# A nanobody against a LuxR-family regulator

The target is a LuxR-family regulatory protein from Bacillaceae, or possibly one domain of it.

Target sequence: MIVQSQIQLRLSQLEQETLMEVANGLCNKDIAKKHHTSQRTIERHLSRIFTKLHVSSRIEAVEKAKQLGLIPEHHML

The site combines a helical face (Arg40, Thr41, Arg44, His45 and Arg48), the loop before it (His36, Thr37 and Ser38), and a patch near the N-terminus (Ser12, Gln13 and Leu14). The binder is a 113-residue nanobody, numbered sequentially rather than by an antibody scheme.

Starting design: EVQLVESGGGVVQPGGSLRLSCVASRIDFADYSVAWYRQTPGNQRDWLATIFENGVPLYADSVKGRFTVSRDNAKNTVYLQMNSLRPEDTALYYCRDQDEDYWGQGTLVTVSS

The predicted pose of the binder on its target:
Amino acid sequence: MIVQSQIQLRLSQLEQETLMEVANGLCNKDIAKKHHTSQRTIERHLSRIFTKLHVSSRIEAVEKAKQLGLIPEHHML
Amino acid sequence: EVQLVESGGGVVQPGGSLRLSCVASRIDFADYSVAWYRQTPGNQRDWLATIFENGVPLYADSVKGRFTVSRDNAKNTVYLQMNSLRPEDTALYYCRDQDEDYWGQGTLVTVSS
């Protein structure tokens, strides 16, 4: 039974916000500034995003998130 | 289960000072950025300050020069020192772990004559 991995793929609210900014083309430094946090925090968010989405790059993460409906398809970069 | 507990709120006269504490259980604050927010009834939570894991602080313009955020990793605690308090600072104050996205229950600060 793979219910949790198939149904419960959930990014935290902060992870979703980080992914949206990646889709908008912001680098980690600018995301950190916008979210009032450190670059290390953003790096950890991205690492968890990559793990949860089973991807290994920012480009793959954005494409996967669009396929899964986690972000709007209008956020291209 | 993870809990963040704020304390140190109370009633103070304008111009007074208070120090708030945020203590975490079951997570190690040492590696995380922690932020302070406040909320008045009917409004969104406003960001006030962040203390980075390396001890670097960041402040909103509205509190810069009056508030100081700091951390004591041995006690798993983050502090907000609030000086020169004004009636407009009356609010419920929250700490937030910005990595795992946990919030505390809040501590009430009332600034009145």

All structures and outcomes here are computed, reflecting a prediction of each variant's interface rather than a measurement. Each step changes the nanobody in the working design, the best version so far, and is compared with it.

## The CDR loops and the helical face

We begin with Asp97Lys in CDR3, where the aspartate only grazes the target's Leu14. Predicted association is strongly disfavored relative to the working design, and no reliable binding pose emerges. So slight a contact cannot explain this; perhaps the aspartate supports the loop's shape, or an added positive charge is unwelcome near an arginine-rich site.

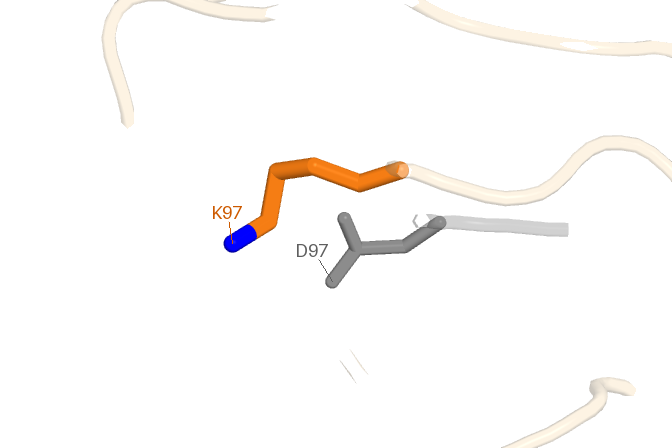
Asp97Lys, with the old side chain in gray and the new in orange; target residues, blue in the close-ups, are too distant to be drawn here. Throughout, dashed lines are the polar contacts of just the one model drawn; the discussion ignores those that don't recur across predictions.

Glu53Trp replaces a CDR2 glutamate that hydrogen-bonds to the target's Ser38 and rests against its Arg40. The change impairs predicted binding, and the complex cannot be placed with confidence. An indole probably substitutes poorly for a carboxylate beside a hydroxyl and a positive charge.

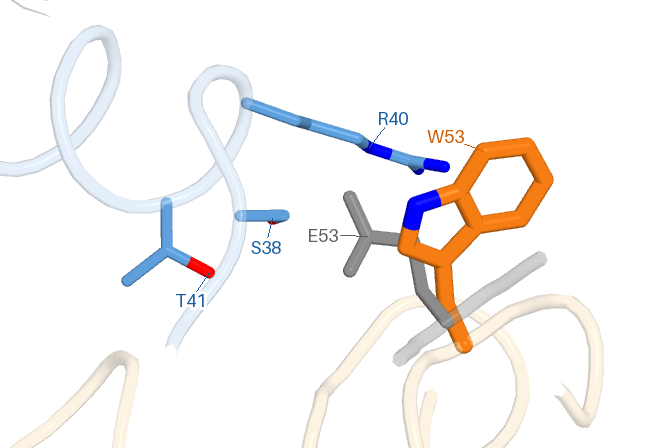
Glu53Trp beside the target's Ser38, Arg40 and Thr41.

Asp99Ser alters a CDR3 residue that forms salt bridges with the target's Arg44 and Arg48, and hydrogen-bonds through its backbone to His45 and Arg48. The prediction places it below the working design. Serine manages only a hydrogen bond to Arg44. The binder's Ser33 and Asp101 pick up the target's Thr37 and Gln13, while its Glu53 and Leu58 lose their packing on Arg40 and His36. The missing charge is the likeliest cost.

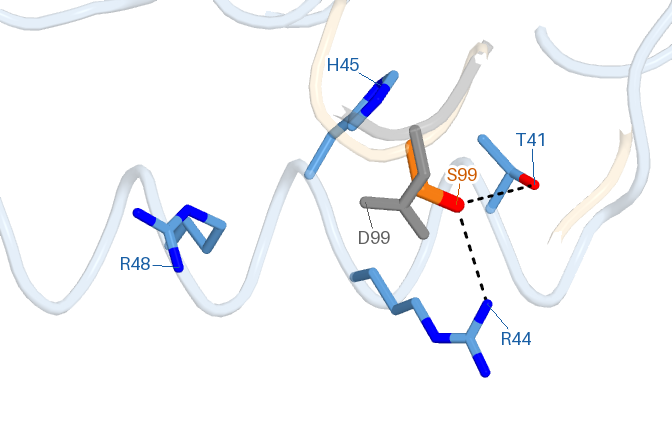
Asp99Ser with the target's Thr41, Arg44, His45 and Arg48.

Arg96Met changes a CDR3 arginine lying against the target's Leu14. Modelled association is on par with the working design, which keeps its arginine. Methionine makes the same contact, suggesting that the long aliphatic stretch matters more than the charge.

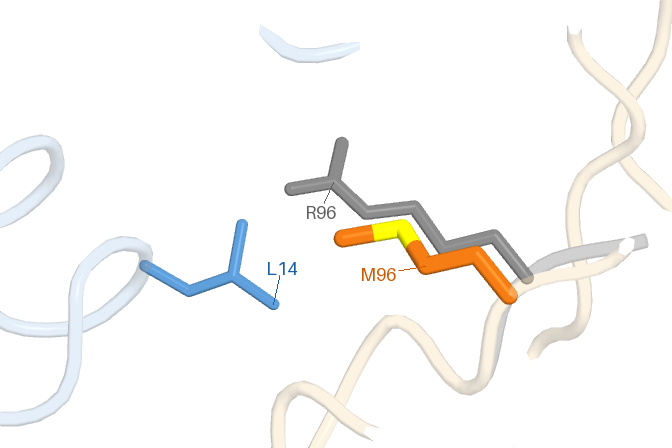
Arg96Met next to the target's Leu14.

Ser33Tyr enlarges a CDR1 residue that hydrogen-bonds to the target's Ser38. It severely weakens predicted binding and leaves no dependable pose. There is probably too little room for a ring where the target's loop meets the helix.

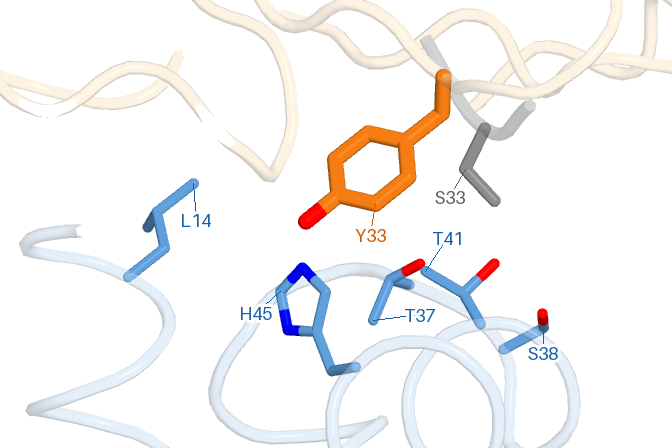
Ser33Tyr with the target's Leu14, Thr37, Ser38, Thr41 and His45.

Glu53Ser shortens the glutamate that reaches the target's Ser38 and Arg40. This variant ranks below the working design in the prediction. Serine makes no persistent contact with the target. Taken with the tryptophan result, this suggests that the position needs both reach and an acidic tip.

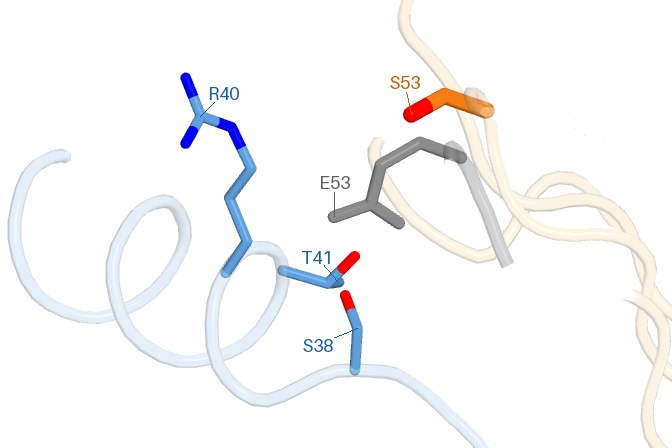
Glu53Ser near the target's Ser38, Arg40 and Thr41.

Asp99Ala removes the carboxylate bridging the target's Arg44 and Arg48. Computed association is heavily disfavored, with no trustworthy pose. Alanine cannot offer even the hydrogen bond that serine made, which may be why the penalty is larger.

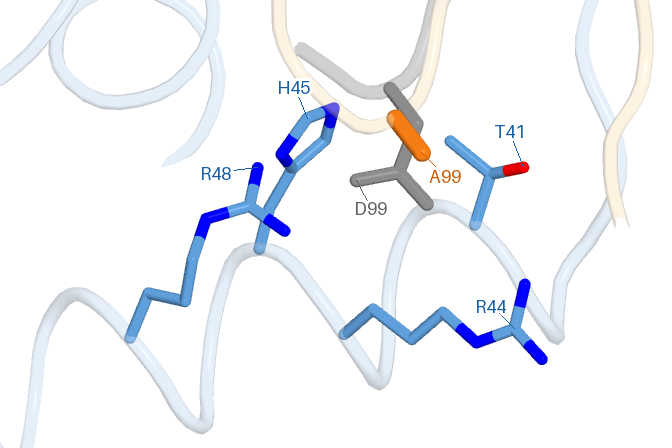
Asp99Ala with the target's Thr41, Arg44, His45 and Arg48.

Phe52Tyr and Asp97Ile come together in the next step. The CDR2 phenylalanine covers the target's Thr37 and Ser38, while the aspartate just brushes its Leu14. The pair sharply reduces predicted binding, and the nanobody finds no well-defined position. The earlier lysine result casts suspicion on position 97, but the two effects cannot be separated.

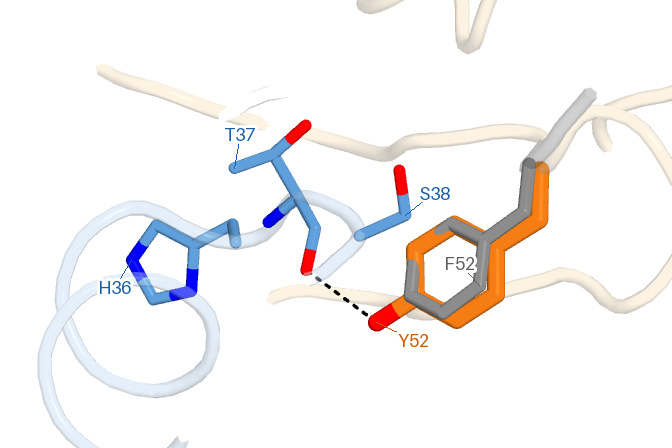
Phe52Tyr over the target's His36, Thr37 and Ser38.

Asp99Glu adds one methylene to the side chain paired with the target's Arg44 and Arg48. The prediction puts it behind the working design. Glutamate keeps both salt bridges and the backbone bond to His45, and it packs against Arg44; the binder's Ser33 also gains a bond to the target's Thr37. However, the backbone bond to Arg48 disappears. Charge alone seems insufficient, and the shorter aspartate may hold the loop at a better distance.

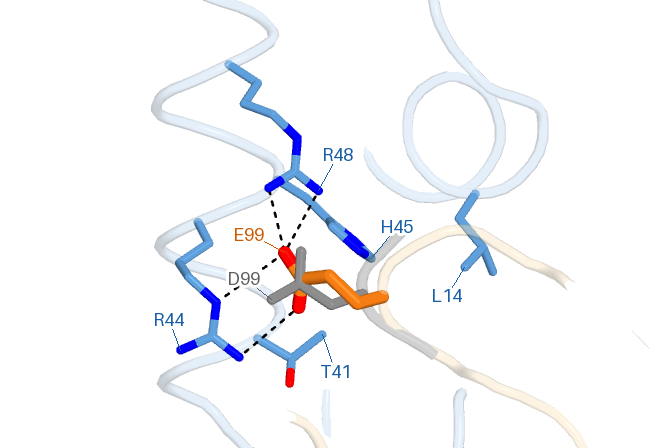
Asp99Glu with the target's Leu14, Thr41, Arg44, His45 and Arg48.

Asp97Ser puts a small, neutral residue at the position that skims the target's Leu14. Predicted association is less favorable than for the working design, and the pose is again uncertain. Since serine adds neither bulk nor positive charge, losing the aspartate itself appears costly, perhaps through loop conformation or overall charge.

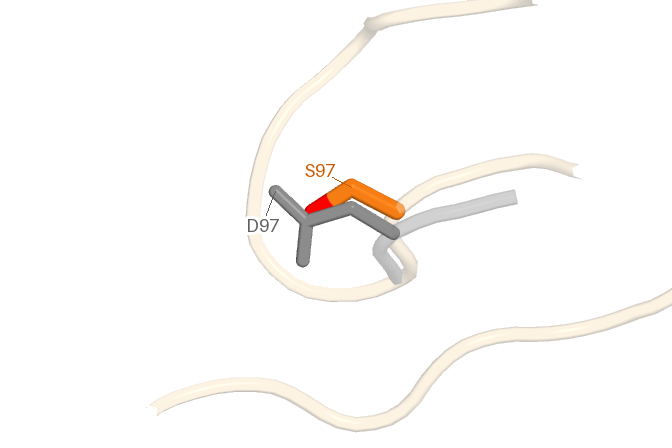
Asp97Ser, with no target residue near enough to be drawn.

## CDR3 between Leu14 and the arginines

Gln98Phe replaces a glutamine that hydrogen-bonds to the target's Thr37 and His36 backbone, and through its own backbone to His45. Predicted binding hardly moves, so the glutamine stays. The ring trades those bonds for packing against the target's Leu14, His35, Thr37, Thr41, Ile42 and His45. The binder's Ser33 gains a bond to Thr37, but its Leu58 and Arg96 lose touch with His36 and Leu14. The pocket seems to accept a nonpolar group, with gains and losses roughly cancelling.

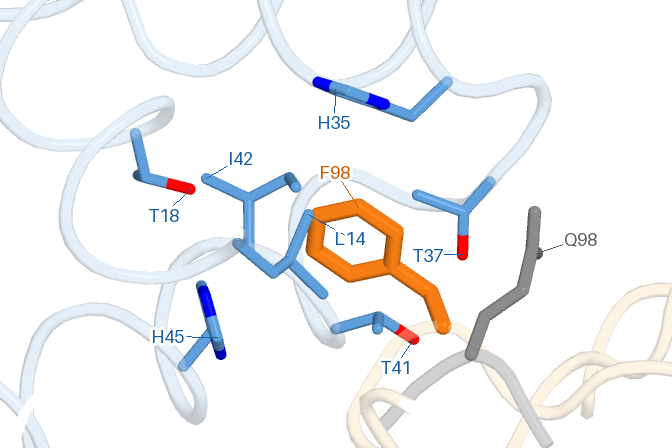
Gln98Phe among the target's Leu14, His35, Thr37, Thr41, Ile42 and His45.

Asp28Ser and Glu100Tyr are made together. The CDR1 aspartate has no lasting target contact, and the CDR3 glutamate forms a salt bridge with the target's Arg48. The prediction places the pair above the working design, and both are carried forward. Ser28 also stays clear of the target, while Tyr100 lies against Arg48. An aromatic ring can pack well on arginine, making tyrosine a plausible contributor, although neither change is tested alone.

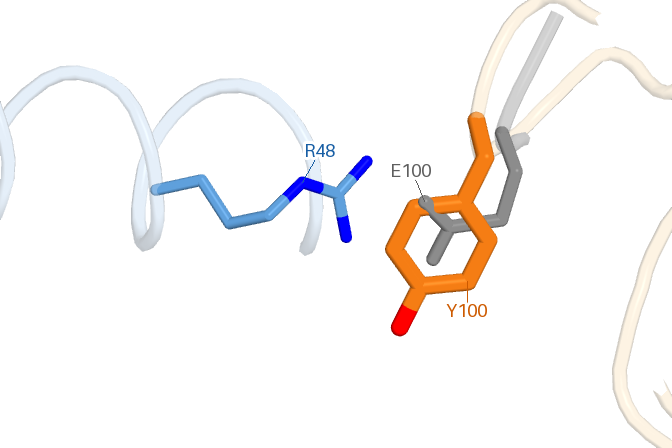
Glu100Tyr beside the target's Arg48.

Gln98Leu revisits the glutamine, which now packs on the target's Thr37 as well as bonding to His36, Thr37 and His45. Modelled association is favored over the working design, and the leucine is kept. It packs against the target's Leu14 and Thr37 and preserves the backbone bond to His45, while the binder's Asp99 regains its own backbone bond to that histidine. Leucine probably supplies nonpolar contact without disturbing the loop, whereas phenylalanine, on the earlier background, lost the His45 bond.

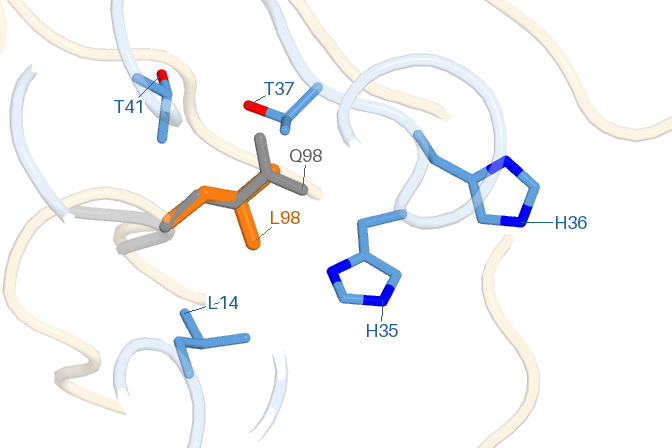
Gln98Leu with the target's Leu14, His35, His36, Thr37 and Thr41.

Arg96Trp and Asp101Thr change two residues that rest on the target's Leu14; the aspartate also hydrogen-bonds to the backbone of Gln13 and Leu14. Together they greatly impair predicted binding. Tryptophan still contacts Leu14, but threonine merely grazes the target's Ser12 and Glu15. The binder's Leu98 and Asp99 lose their backbone bonds to His45, and its Leu58 leaves His36. New contacts, from its Glu53 to Arg44 and its Leu98 to His35 and Thr41, suggest a shifted pose. Lost backbone anchoring, the bulky indole, or both could be responsible.

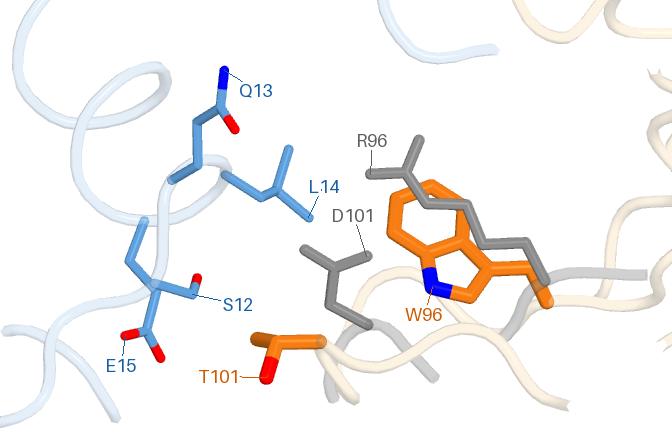
Asp101Thr and Arg96Trp near the target's Ser12, Gln13, Leu14 and Glu15.

Asp99Tyr puts a ring in place of the aspartate that holds the target's Arg44, Arg48 and His45. The variant falls below the working design in the prediction. Tyrosine lies against both arginines but makes neither the salt bridges nor the backbone bonds. Packing alone apparently cannot replace a well-placed charge here.

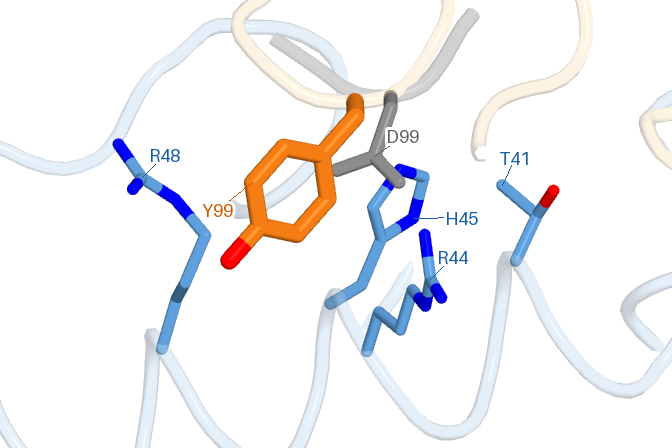
Asp99Tyr with the target's Thr41, Arg44, His45 and Arg48.

## CDR1 and CDR2 around Ser38 and Arg44

Ser33Asn changes a serine that, in the current model, only lightly touches the target's Thr37, Ser38 and Thr41. Predicted association is comparable to the working design, and serine is retained. Asparagine hydrogen-bonds to all three, but the binder's Glu53 loses its bond to Ser38. The exchange may simply even out, with a modest polar group fitting where tyrosine did not.

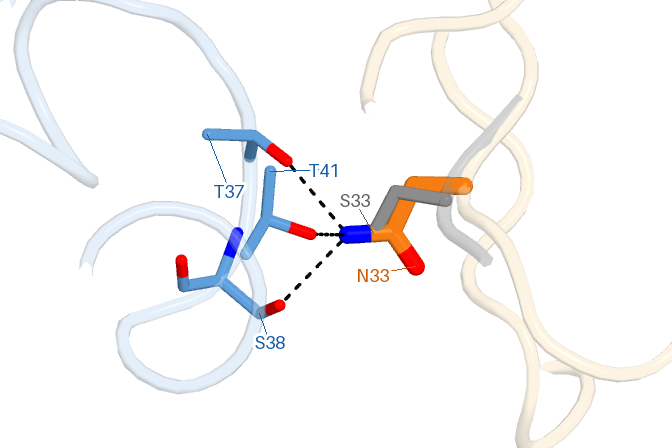
Ser33Asn facing the target's Thr37, Ser38 and Thr41.

Tyr32Asn replaces a CDR1 ring that leans on the target's Arg44. It improves predicted binding and joins the working design. Asparagine hydrogen-bonds to Arg44, and the binder's Tyr100 now does so too. The smaller side chain may leave room for a polar network around that arginine.

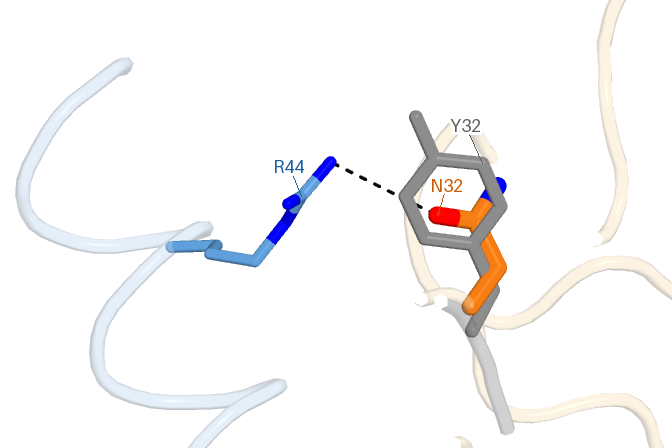
Tyr32Asn beside the target's Arg44.

Phe52Leu trims the side chain covering the target's Thr37 and Ser38. The prediction puts it level with the working design, so phenylalanine remains. Leucine covers the same residues, although the binder's Ser33 loses a hydrogen bond to Ser38. Nonpolar cover appears sufficient without an aromatic ring.

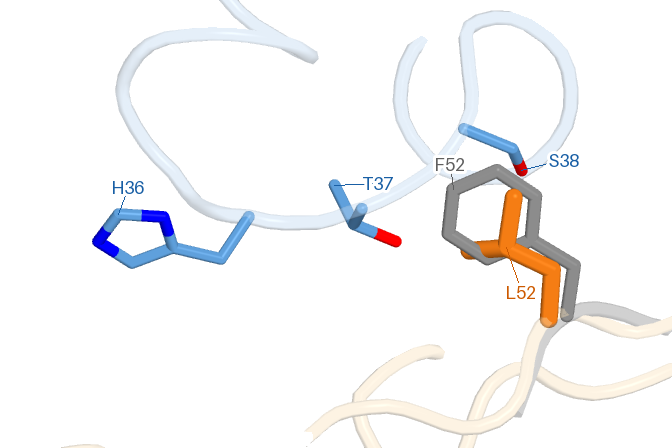
Phe52Leu over the target's His36, Thr37 and Ser38.

## The interface as a whole

The best design carries Asp28Ser, Tyr32Asn, Gln98Leu and Glu100Tyr. It is predicted to bind far better than the starting nanobody, with a confidently modelled interface.

Final design: EVQLVESGGGVVQPGGSLRLSCVASRISFADNSVAWYRQTPGNQRDWLATIFENGVPLYADSVKGRFTVSRDNAKNTVYLQMNSLRPEDTALYYCRDLDYDYWGQGTLVTVSS

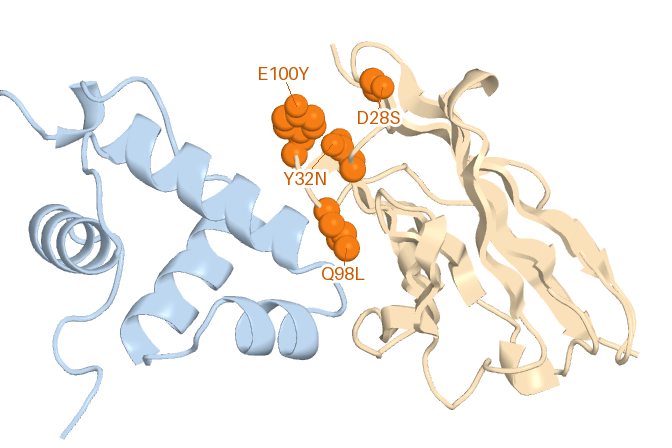
The final complex, with the target in pale blue, the binder in pale orange and the side chains that differ from the start as orange spheres.

The predictions favor an interface organized around the target's Arg44 and Arg48. Binder position 99 wants aspartate to bridge them, since even glutamate falls short. Around it, the favored arrangement has asparagine at 32 bonding to Arg44, and tyrosine at 100, introduced alongside Ser28, bonding to Arg44 and packing on Arg48.

At the target's Leu14, the predictions favor leucine at binder position 98 and accept arginine or methionine at 96. In the final model, the binder's Asp101 anchors the target's Gln13 and Leu14 backbone. Along the target's loop, they favor a small polar residue at binder position 33, phenylalanine or leucine at 52, and glutamate at 53. The binder's Trp47, Thr50 and Leu58 meet the target's His36 but remain untested.

The changes to avoid on this evidence are a bulky ring at 33, replacement of Glu53 or Asp99, and the combination of Trp96 with Thr101. The binder's Asp97 is also best left alone: it scarcely meets the target, yet every variant lacking it is predicted to bind less well.